Interviewer: The target is the RutC family protein YoaB, with this sequence: MTIVRIDAEARWSDVVIHNNTLYYTGVPENLDADAFEQTANTLAQIDAVLEKQGSNKSSILDATIFLADKNDFAAMNKAWDAWVVAGHAPVRCTVQAGLMNPKYKVEIKIVAAV

The starting minibinder is: QFEKFNEAELIRNLSPRHRETYLKHRGSDPAMKKALALARSGDYEPMVISRMLRKAILAVIAAQ

The two are predicted to dock like this:
């Protein structure tokens, strides 16, 4: 199977697809918002990327959630729980990590079926 | 704080159709203007600016 690279740049590709599997990293655009709003913003971007490929959030296989502050876990989950489809939650890991933009409260990396 | 957004690189990497749309509309389309202003602020990674501009290009194409 060929590797499809969407919107590739010198240092990154925006989306990569291989063997009906999509790889994407979402980061918030609303830099001054709290963790709830940043999570919701990031999840909406993920929805849009999947939709363009004829997929949807029920097809997400794996989600890694990075939080700058572990105390934002509940706020992140509030947005996640409002968004996730019952019975179709992906494998999920949440870790605290220093994020390269100091205004990011959340970053979400996904692997999805397409 | 982040390296500066490289508009020339974006233009070079766009398909001919998307490049034409961008060059025609970047001075008038509200979303393109906003993304370019955010690029000048230095608060956004070049990747995010690129995502914003590419989304705006597709929206203009879809509206035609």
């Amino acid at each position: 199977m060929t590797i499809v690279r969407i919107d590739a740049e010198a240092r990154w590709s925006d989306v990569v697809i291989h063997n009906n599997t999509l790889y994407y990293t979402g980061v918030p655009e609303n830099l001054d918002a709290d963790a709830f709003e940043q999570t919701a913003n990031t999840l909406a971007q993920i929805d849009a990327v999947l939709e363009k490929q004829g997929s949807n959030k029920s097809s997400i296989l794996d989600a890694t959630i990075f939080l700058a502050d572990k105390n934002d876990f509940a706020a992140m989950n509030k947005a996640w729980d409002a968004w996730v489809v019952a019975g179709h939650a992906p494998v999920r890991c949440t870790v605290q990590a220093g994020l390269m933009n100091p205004k990011y409260k959340v970053e979400i990396k996904i692997v999805a079926a397409v | 704080q982040f390296e500066k957004f490289n508009e020339a690189e974006l233009i070079r990497n766009l398909s001919p159709r998307h490049r034409e749309t961008y060059l025609k509309h970047r001075g008038s389309d509200p979303a393109m203007k906003k993304a370019l202003a955010l690029a000048r602020s230095g608060d956004y990674e070049p990747m995010v600016i690129s995502r914003m501009l590419r989304k705006a290009i597709l929206a203009v194409i879809a509206a035609q």

Every statement about binding rests on a prediction of the interface, so structures and outcomes alike are computed rather than measured.

What happens when the first mutant changes binder lysine 55 to arginine?

Designer: Lys55, in helix 4, forms a salt bridge with the target's Glu29. The replacement is predicted to be advantageous and is carried forward. Arginine keeps the bridge, and binder Val48 now rests against Glu29 too. The broader charged group may hold that glutamate in a better position.

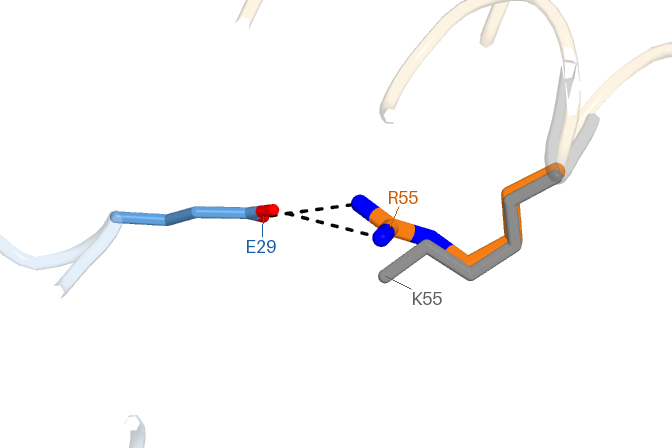
Lysine 55 to arginine beside target Glu29, with the old side chain gray, the new one orange and the target's residues blue. Here and below, any dashes link polar atoms that lie close in one sampled model; the description keeps to bonds found in a majority of the models.

Interviewer: What about glutamate 9 to lysine together with serine 50 to tyrosine?

Designer: The binder's Glu9, in helix 1, hydrogen-bonds to the backbone of target Ala10 but lies near the like charge of the target's own Glu9. Binder Ser50, in helix 4, hydrogen-bonds to that same target glutamate. This mutant ranks worse and is set aside. Lys9 only grazes target Glu9, while Tyr50 lies against target Glu9 and Trp12. Both hydrogen bonds disappear, as do the links from binder Phe2 and Glu3 to target Asn101 and Arg11, respectively. These losses may outweigh any relief of repulsion, though neither replacement can be blamed alone.

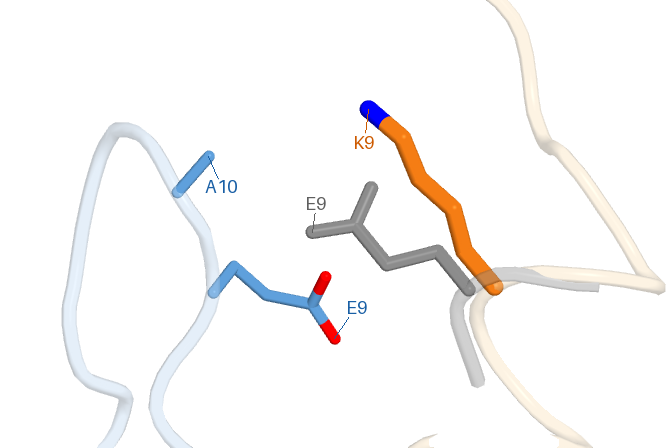
Glutamate 9 to lysine, with target Glu9 and Ala10.

Interviewer: How does proline 46 to alanine fare?

Designer: Pro46, early in helix 4, makes only marginal contact with target Trp12. The modelled interface improves, and this becomes the best design so far. Ala46 settles against the tryptophan, binder Met47 reaches target Val27, and binder Glu3 adds packing against target Arg11, although binder Glu9 loses its hydrogen bond. Removing the rigid proline ring probably lets the helix seat more closely.

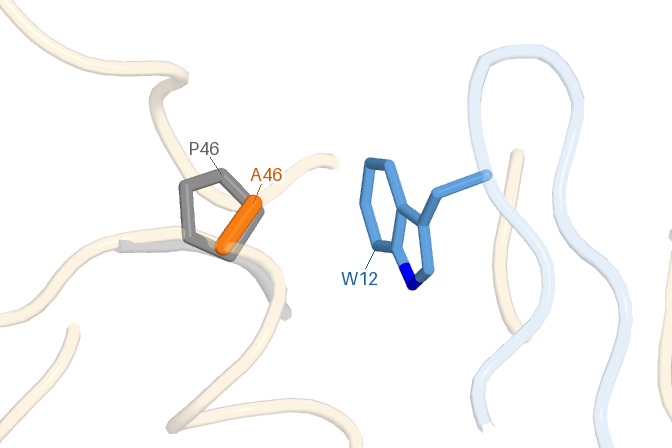
Proline 46 to alanine, next to target Trp12.

Interviewer: And histidine 18 to arginine?

Designer: His18 sits in helix 2 and has no consistent contact with the target. Predicted binding is about the same, so histidine stays. The arginine just brushes target Asp7, apparently too lightly to matter.

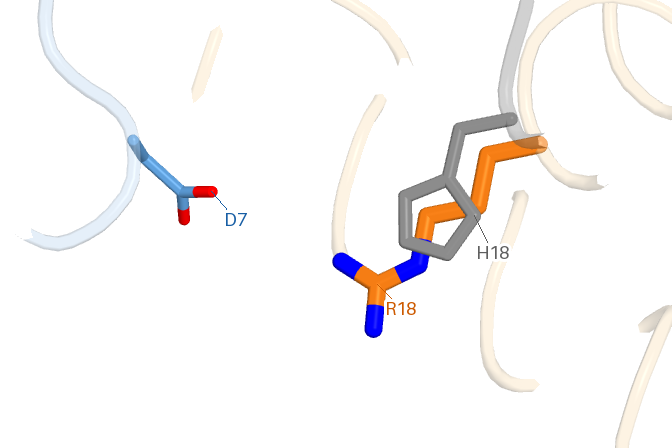
Histidine 18 to arginine, with target Asp7.

Interviewer: What does methionine 47 to glycine do?

Designer: Met47, in helix 4, lies against the target's Trp12 and Val27. The replacement is predicted to be severely damaging and is dropped. Glycine hardly reaches Trp12, and two hydrogen bonds go as well, from binder Ser50 to target Glu9 and from binder Arg51 to the backbone of target Thr25. Removing the side chain likely leaves a hydrophobic patch uncovered, and glycine's flexibility may also loosen the helix.

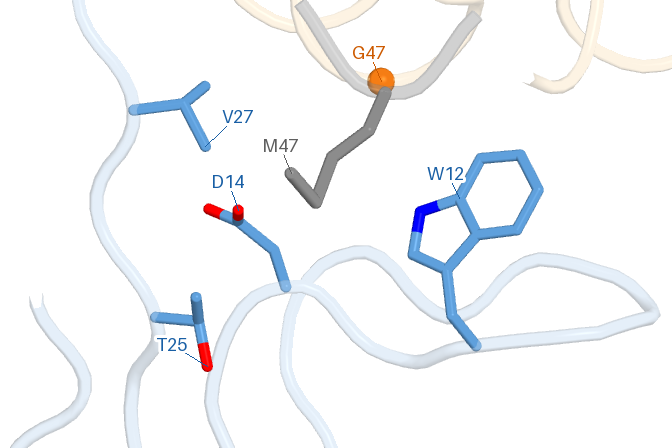
Methionine 47 to glycine, among target Trp12, Asp14, Thr25 and Val27.

Interviewer: Suppose we change glutamate 3 to aspartate?

Designer: Glu3, in the binder's opening loop, leans on target Arg11 and forms a salt bridge with it. The change is expected to enhance affinity, and it is kept. Asp3 preserves both contacts, while a hydrogen bond appears between the backbones of binder Gln1 and target Met100. An acid shorter by one carbon may draw the loop nearer the target.

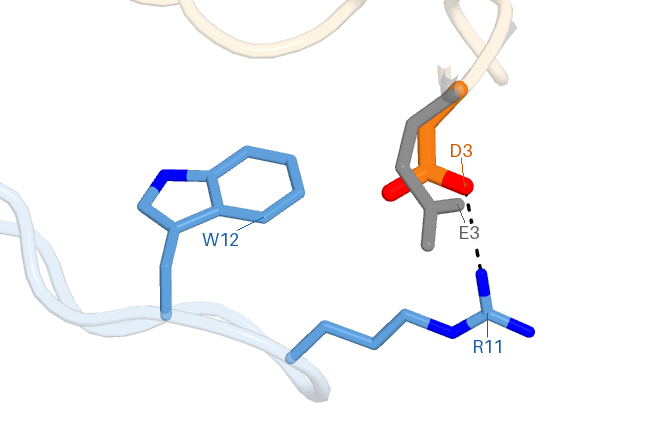
Glutamate 3 to aspartate, with target Arg11 and Trp12.

Interviewer: How about the opposite exchange elsewhere, aspartate 43 to glutamate?

Designer: Asp43, a loop residue, makes a backbone hydrogen bond to target Asn101 and a salt bridge with target Lys103. Glutamate is predicted to be tolerated, with no real gain, so Asp43 remains. Both interactions survive, with some added packing on Lys103. That flexible lysine can presumably meet an acid of either length.

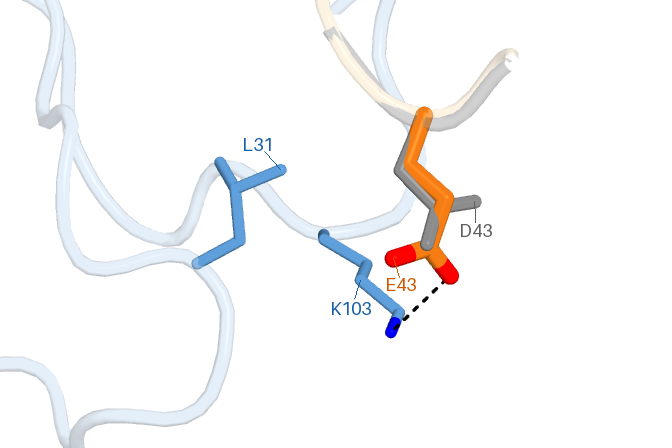
Aspartate 43 to glutamate, with target Leu31 and Lys103.

Interviewer: What comes of changing its neighbor, tyrosine 44, to arginine?

Designer: Tyr44 nestles against target Glu29 and Leu31 and hydrogen-bonds to the Glu29 backbone. The modelled interface deteriorates sharply, so tyrosine is retained. Arginine still touches Leu31, but its hydrogen bonds go to target Tyr104 and the backbone of target Pro28. Binder Gln1 loses its backbone bond, Asp43 its salt bridge and Val48 its packing. The aromatic ring seems to position this loop in a way that supports other contacts, and new hydrogen bonds do not compensate.

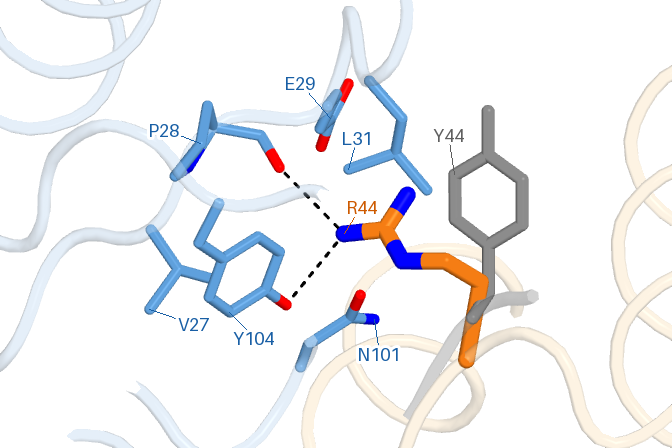
Tyrosine 44 to arginine, among target Pro28, Glu29, Leu31 and Tyr104.

Interviewer: And methionine 47 to tyrosine?

Designer: In the best design so far, Met47 still covers target Trp12 and Val27. Predicted binding is weaker with tyrosine, which is not adopted. The ring touches both residues, but binder Gln1, Asn13 and Val48 lose interactions with target Met100, Glu9 and Glu29, respectively. Taken with the glycine mutant, this suggests a site that needs filling but suits a flexible side chain better than a bulky, rigid one.

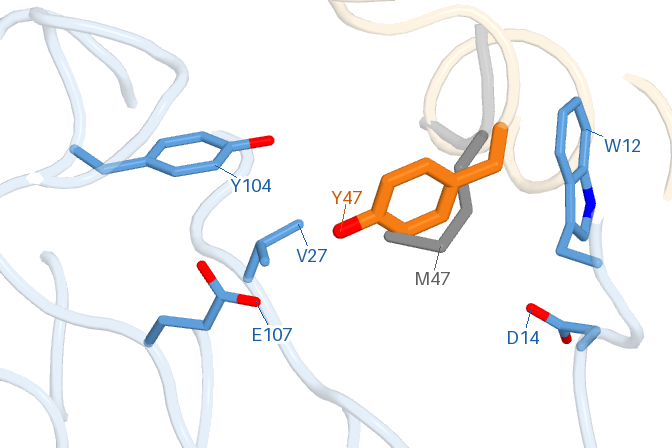
Methionine 47 to tyrosine, with target Trp12, Asp14, Val27, Tyr104 and Glu107.

Interviewer: Another mutant pairs asparagine 13 to serine with leucine 58 to aspartate. How does it rank?

Designer: Asn13, in helix 1, touches target Glu9 and hydrogen-bonds to it, while Leu58, in helix 4, scarcely meets target Lys52. The mutant ranks better, and both replacements join the best design so far. Ser13 only skims target Ala8 and Glu9, whereas Asp58 forms a salt bridge with Lys52. That new charge pair is a plausible reason, but neither replacement is assessed alone.

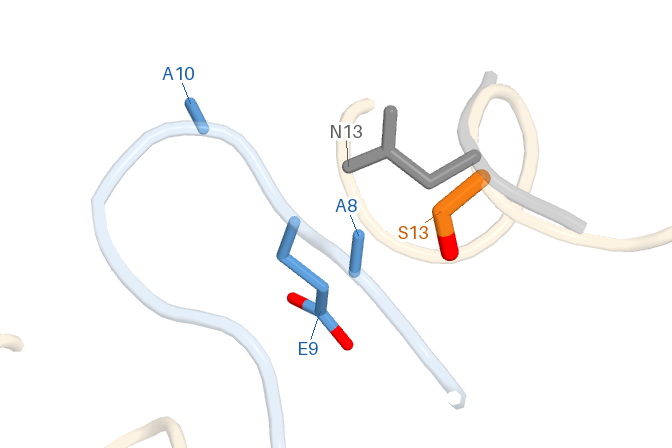
Asparagine 13 to serine, with target Ala8, Glu9 and Ala10.

Interviewer: What about leucine 10 to phenylalanine?

Designer: Leu10, in helix 1, has only a glancing contact with target Glu9. The ranking is essentially unchanged, and leucine stays. Phenylalanine makes equally little contact, so its larger surface seems to find nothing more to cover.

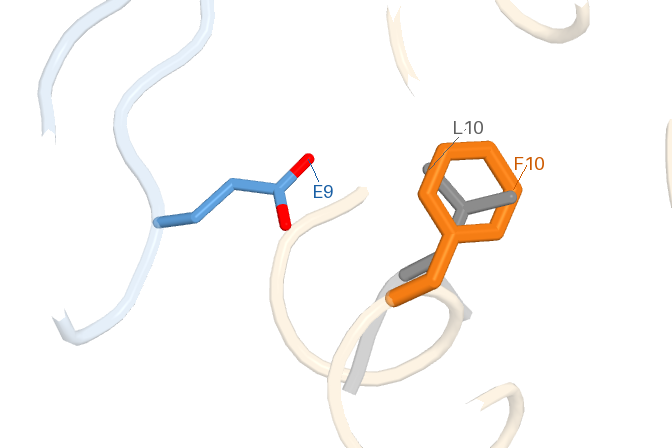
Leucine 10 to phenylalanine, near target Glu9.

Interviewer: What follows from arginine 54 to histidine plus arginine 55 to lysine?

Designer: Both sit in helix 4. Arg54 lies against target Asp7 and forms salt bridges with it and target Glu9, while Arg55 pairs with target Glu29. The combination is expected to reduce affinity, so both arginines remain. His54 touches and hydrogen-bonds to Asp7, but Lys55 has no stable partner, and the salt bridges are gone. Histidine is shorter and mostly uncharged, which probably suits this acidic patch poorly. Lysine also ranks below arginine in the earlier comparison at 55, so both replacements may contribute.

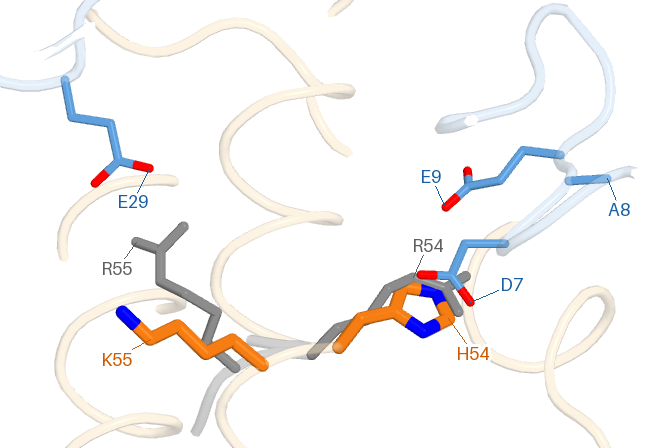
Arginine 54 to histidine and arginine 55 to lysine, with target Asp7, Ala8, Glu9 and Glu29.

Interviewer: How does histidine 18 to arginine behave in the present design?

Designer: His18 still lacks a lasting partner on the target. Once more the replacement is predicted to be neutral, and it is left out. This time Arg18 does form a salt bridge with target Asp7. The contacts do not explain why that brings no gain.

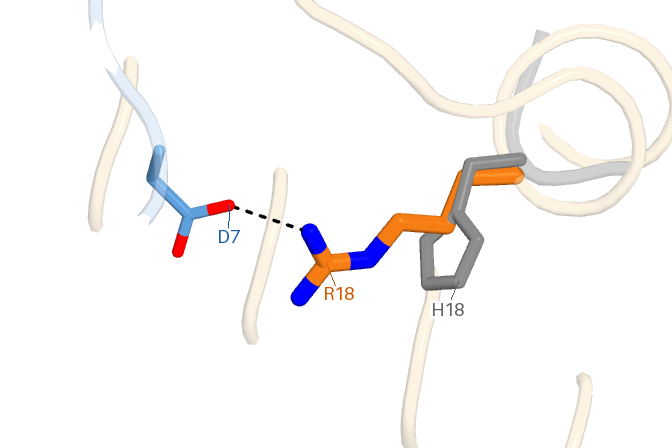
Histidine 18 to arginine in this design, beside target Asp7.

Interviewer: And serine 13 to threonine with arginine 51 to asparagine?

Designer: Ser13 lightly touches target Ala8 and Glu9. Arg51, in helix 4, reaches the target's strands, where it lies against Asp14 and Tyr24, forms a salt bridge with Asp14 and hydrogen-bonds to the Thr25 backbone. Predicted binding is far weaker, and the mutant is discarded. Thr13 rests on target Glu9, but Asn51 manages only a hydrogen bond to Asp14. Binder Tyr44 and Met47 also lose their packing on target Glu29 and Val27, respectively. Losing arginine's reach and charge is the likelier cause, though the pairing leaves that unproven.

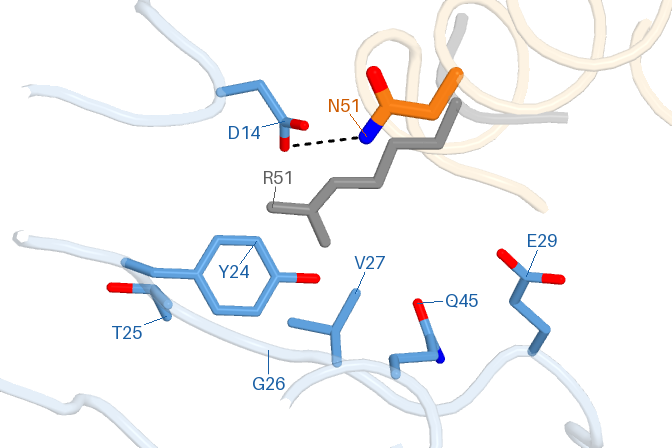
Arginine 51 to asparagine, among target Asp14, Tyr24, Thr25, Val27 and Glu29.

Interviewer: What if arginine 51 to tyrosine is combined with arginine 54 to tyrosine?

Designer: Arg51 engages target Asp14, Tyr24 and Thr25, and Arg54 bridges target Asp7 and Glu9. This mutant ranks far worse and is not kept. The prediction cannot place the binder reliably, so there are no new contacts to describe. Removing two positive charges that face acidic residues plausibly costs the helix its anchorage.

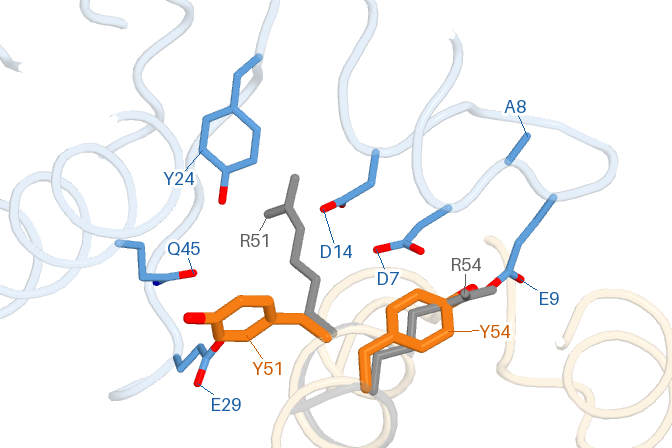
Arginine 51 to tyrosine and arginine 54 to tyrosine, with the mutant laid onto the earlier design's pose near target Asp7, Glu9, Asp14 and Tyr24.

Interviewer: How about glutamine 1 to methionine?

Designer: Gln1 hydrogen-bonds to target Met100, backbone to backbone. The modelled interface is about as good as before, so glutamine stays. Met1 keeps the bond, and binder Asp3 picks up packing against target Arg11. A main-chain interaction probably depends little on which of these side chains is attached.

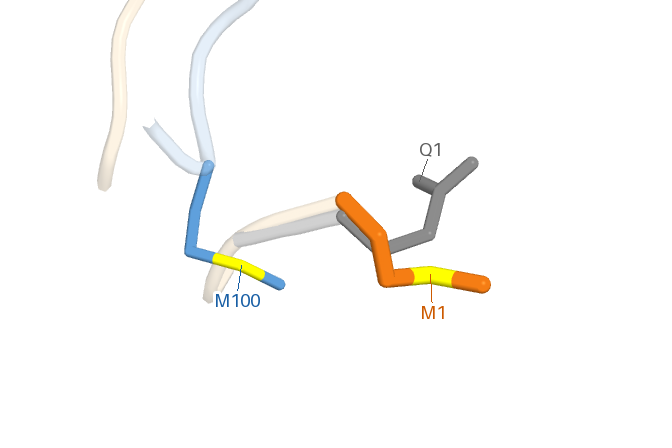
Glutamine 1 to methionine, beside target Met100.

Interviewer: What happens with phenylalanine 2 to aspartate and glutamate 9 to asparagine?

Designer: Phe2, in the opening loop, rests against target Asn101, while binder Glu9 now only brushes target Ala10. The pair is expected to reduce affinity greatly and is rejected. Neither new residue holds a contact with the target. Losing the aromatic packing may unsettle the loop, but position 9 is also altered in another mutant that ranks worse, so the blame cannot be assigned.

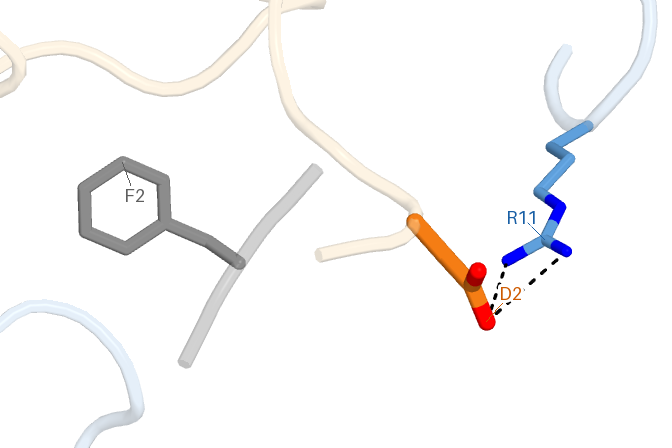
Phenylalanine 2 to aspartate near target Arg11, with the old binder laid onto the new pose.

Interviewer: Which design is best overall?

Designer: It combines lysine 55 to arginine, proline 46 to alanine, glutamate 3 to aspartate, asparagine 13 to serine and leucine 58 to aspartate. It ranks far better than the start, and its interface is predicted with confidence.

Its sequence is: QFDKFNEAELIRSLSPRHRETYLKHRGSDPAMKKALALARSGDYEAMVISRMLRRAIDAVIAAQ

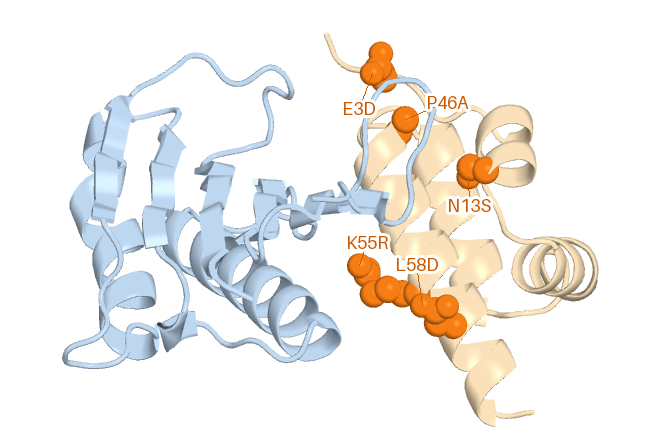
The whole final complex, with the target pale blue, the binder pale orange and the side chains that differ from the start as orange spheres.

Interviewer: So what does this target want from a binder?

Designer: The predictions favor a helix 4 that presents arginines to the target's acids: position 51 to Asp14, 54 to Asp7 and Glu9, and 55 to Glu29. They also favor a small alanine at 46 against target Trp12 and a flexible methionine at 47 across Trp12 and Val27. An acid at 58, facing target Lys52, looks useful, although its support, like that for 51 and 54, comes from paired replacements.

In the binder's loops, they favor tyrosine at 44 against target Glu29 and Leu31, a short acid at 3 for target Arg11, and possibly phenylalanine at 2. Either acid serves at 43, opposite target Lys103.

They argue against glycine or tyrosine at binder position 47, arginine at 44, and uncharged residues in place of the helix 4 arginines. The replacements at 1, 10 and 18 leave predicted binding about level, even where a new salt bridge appears.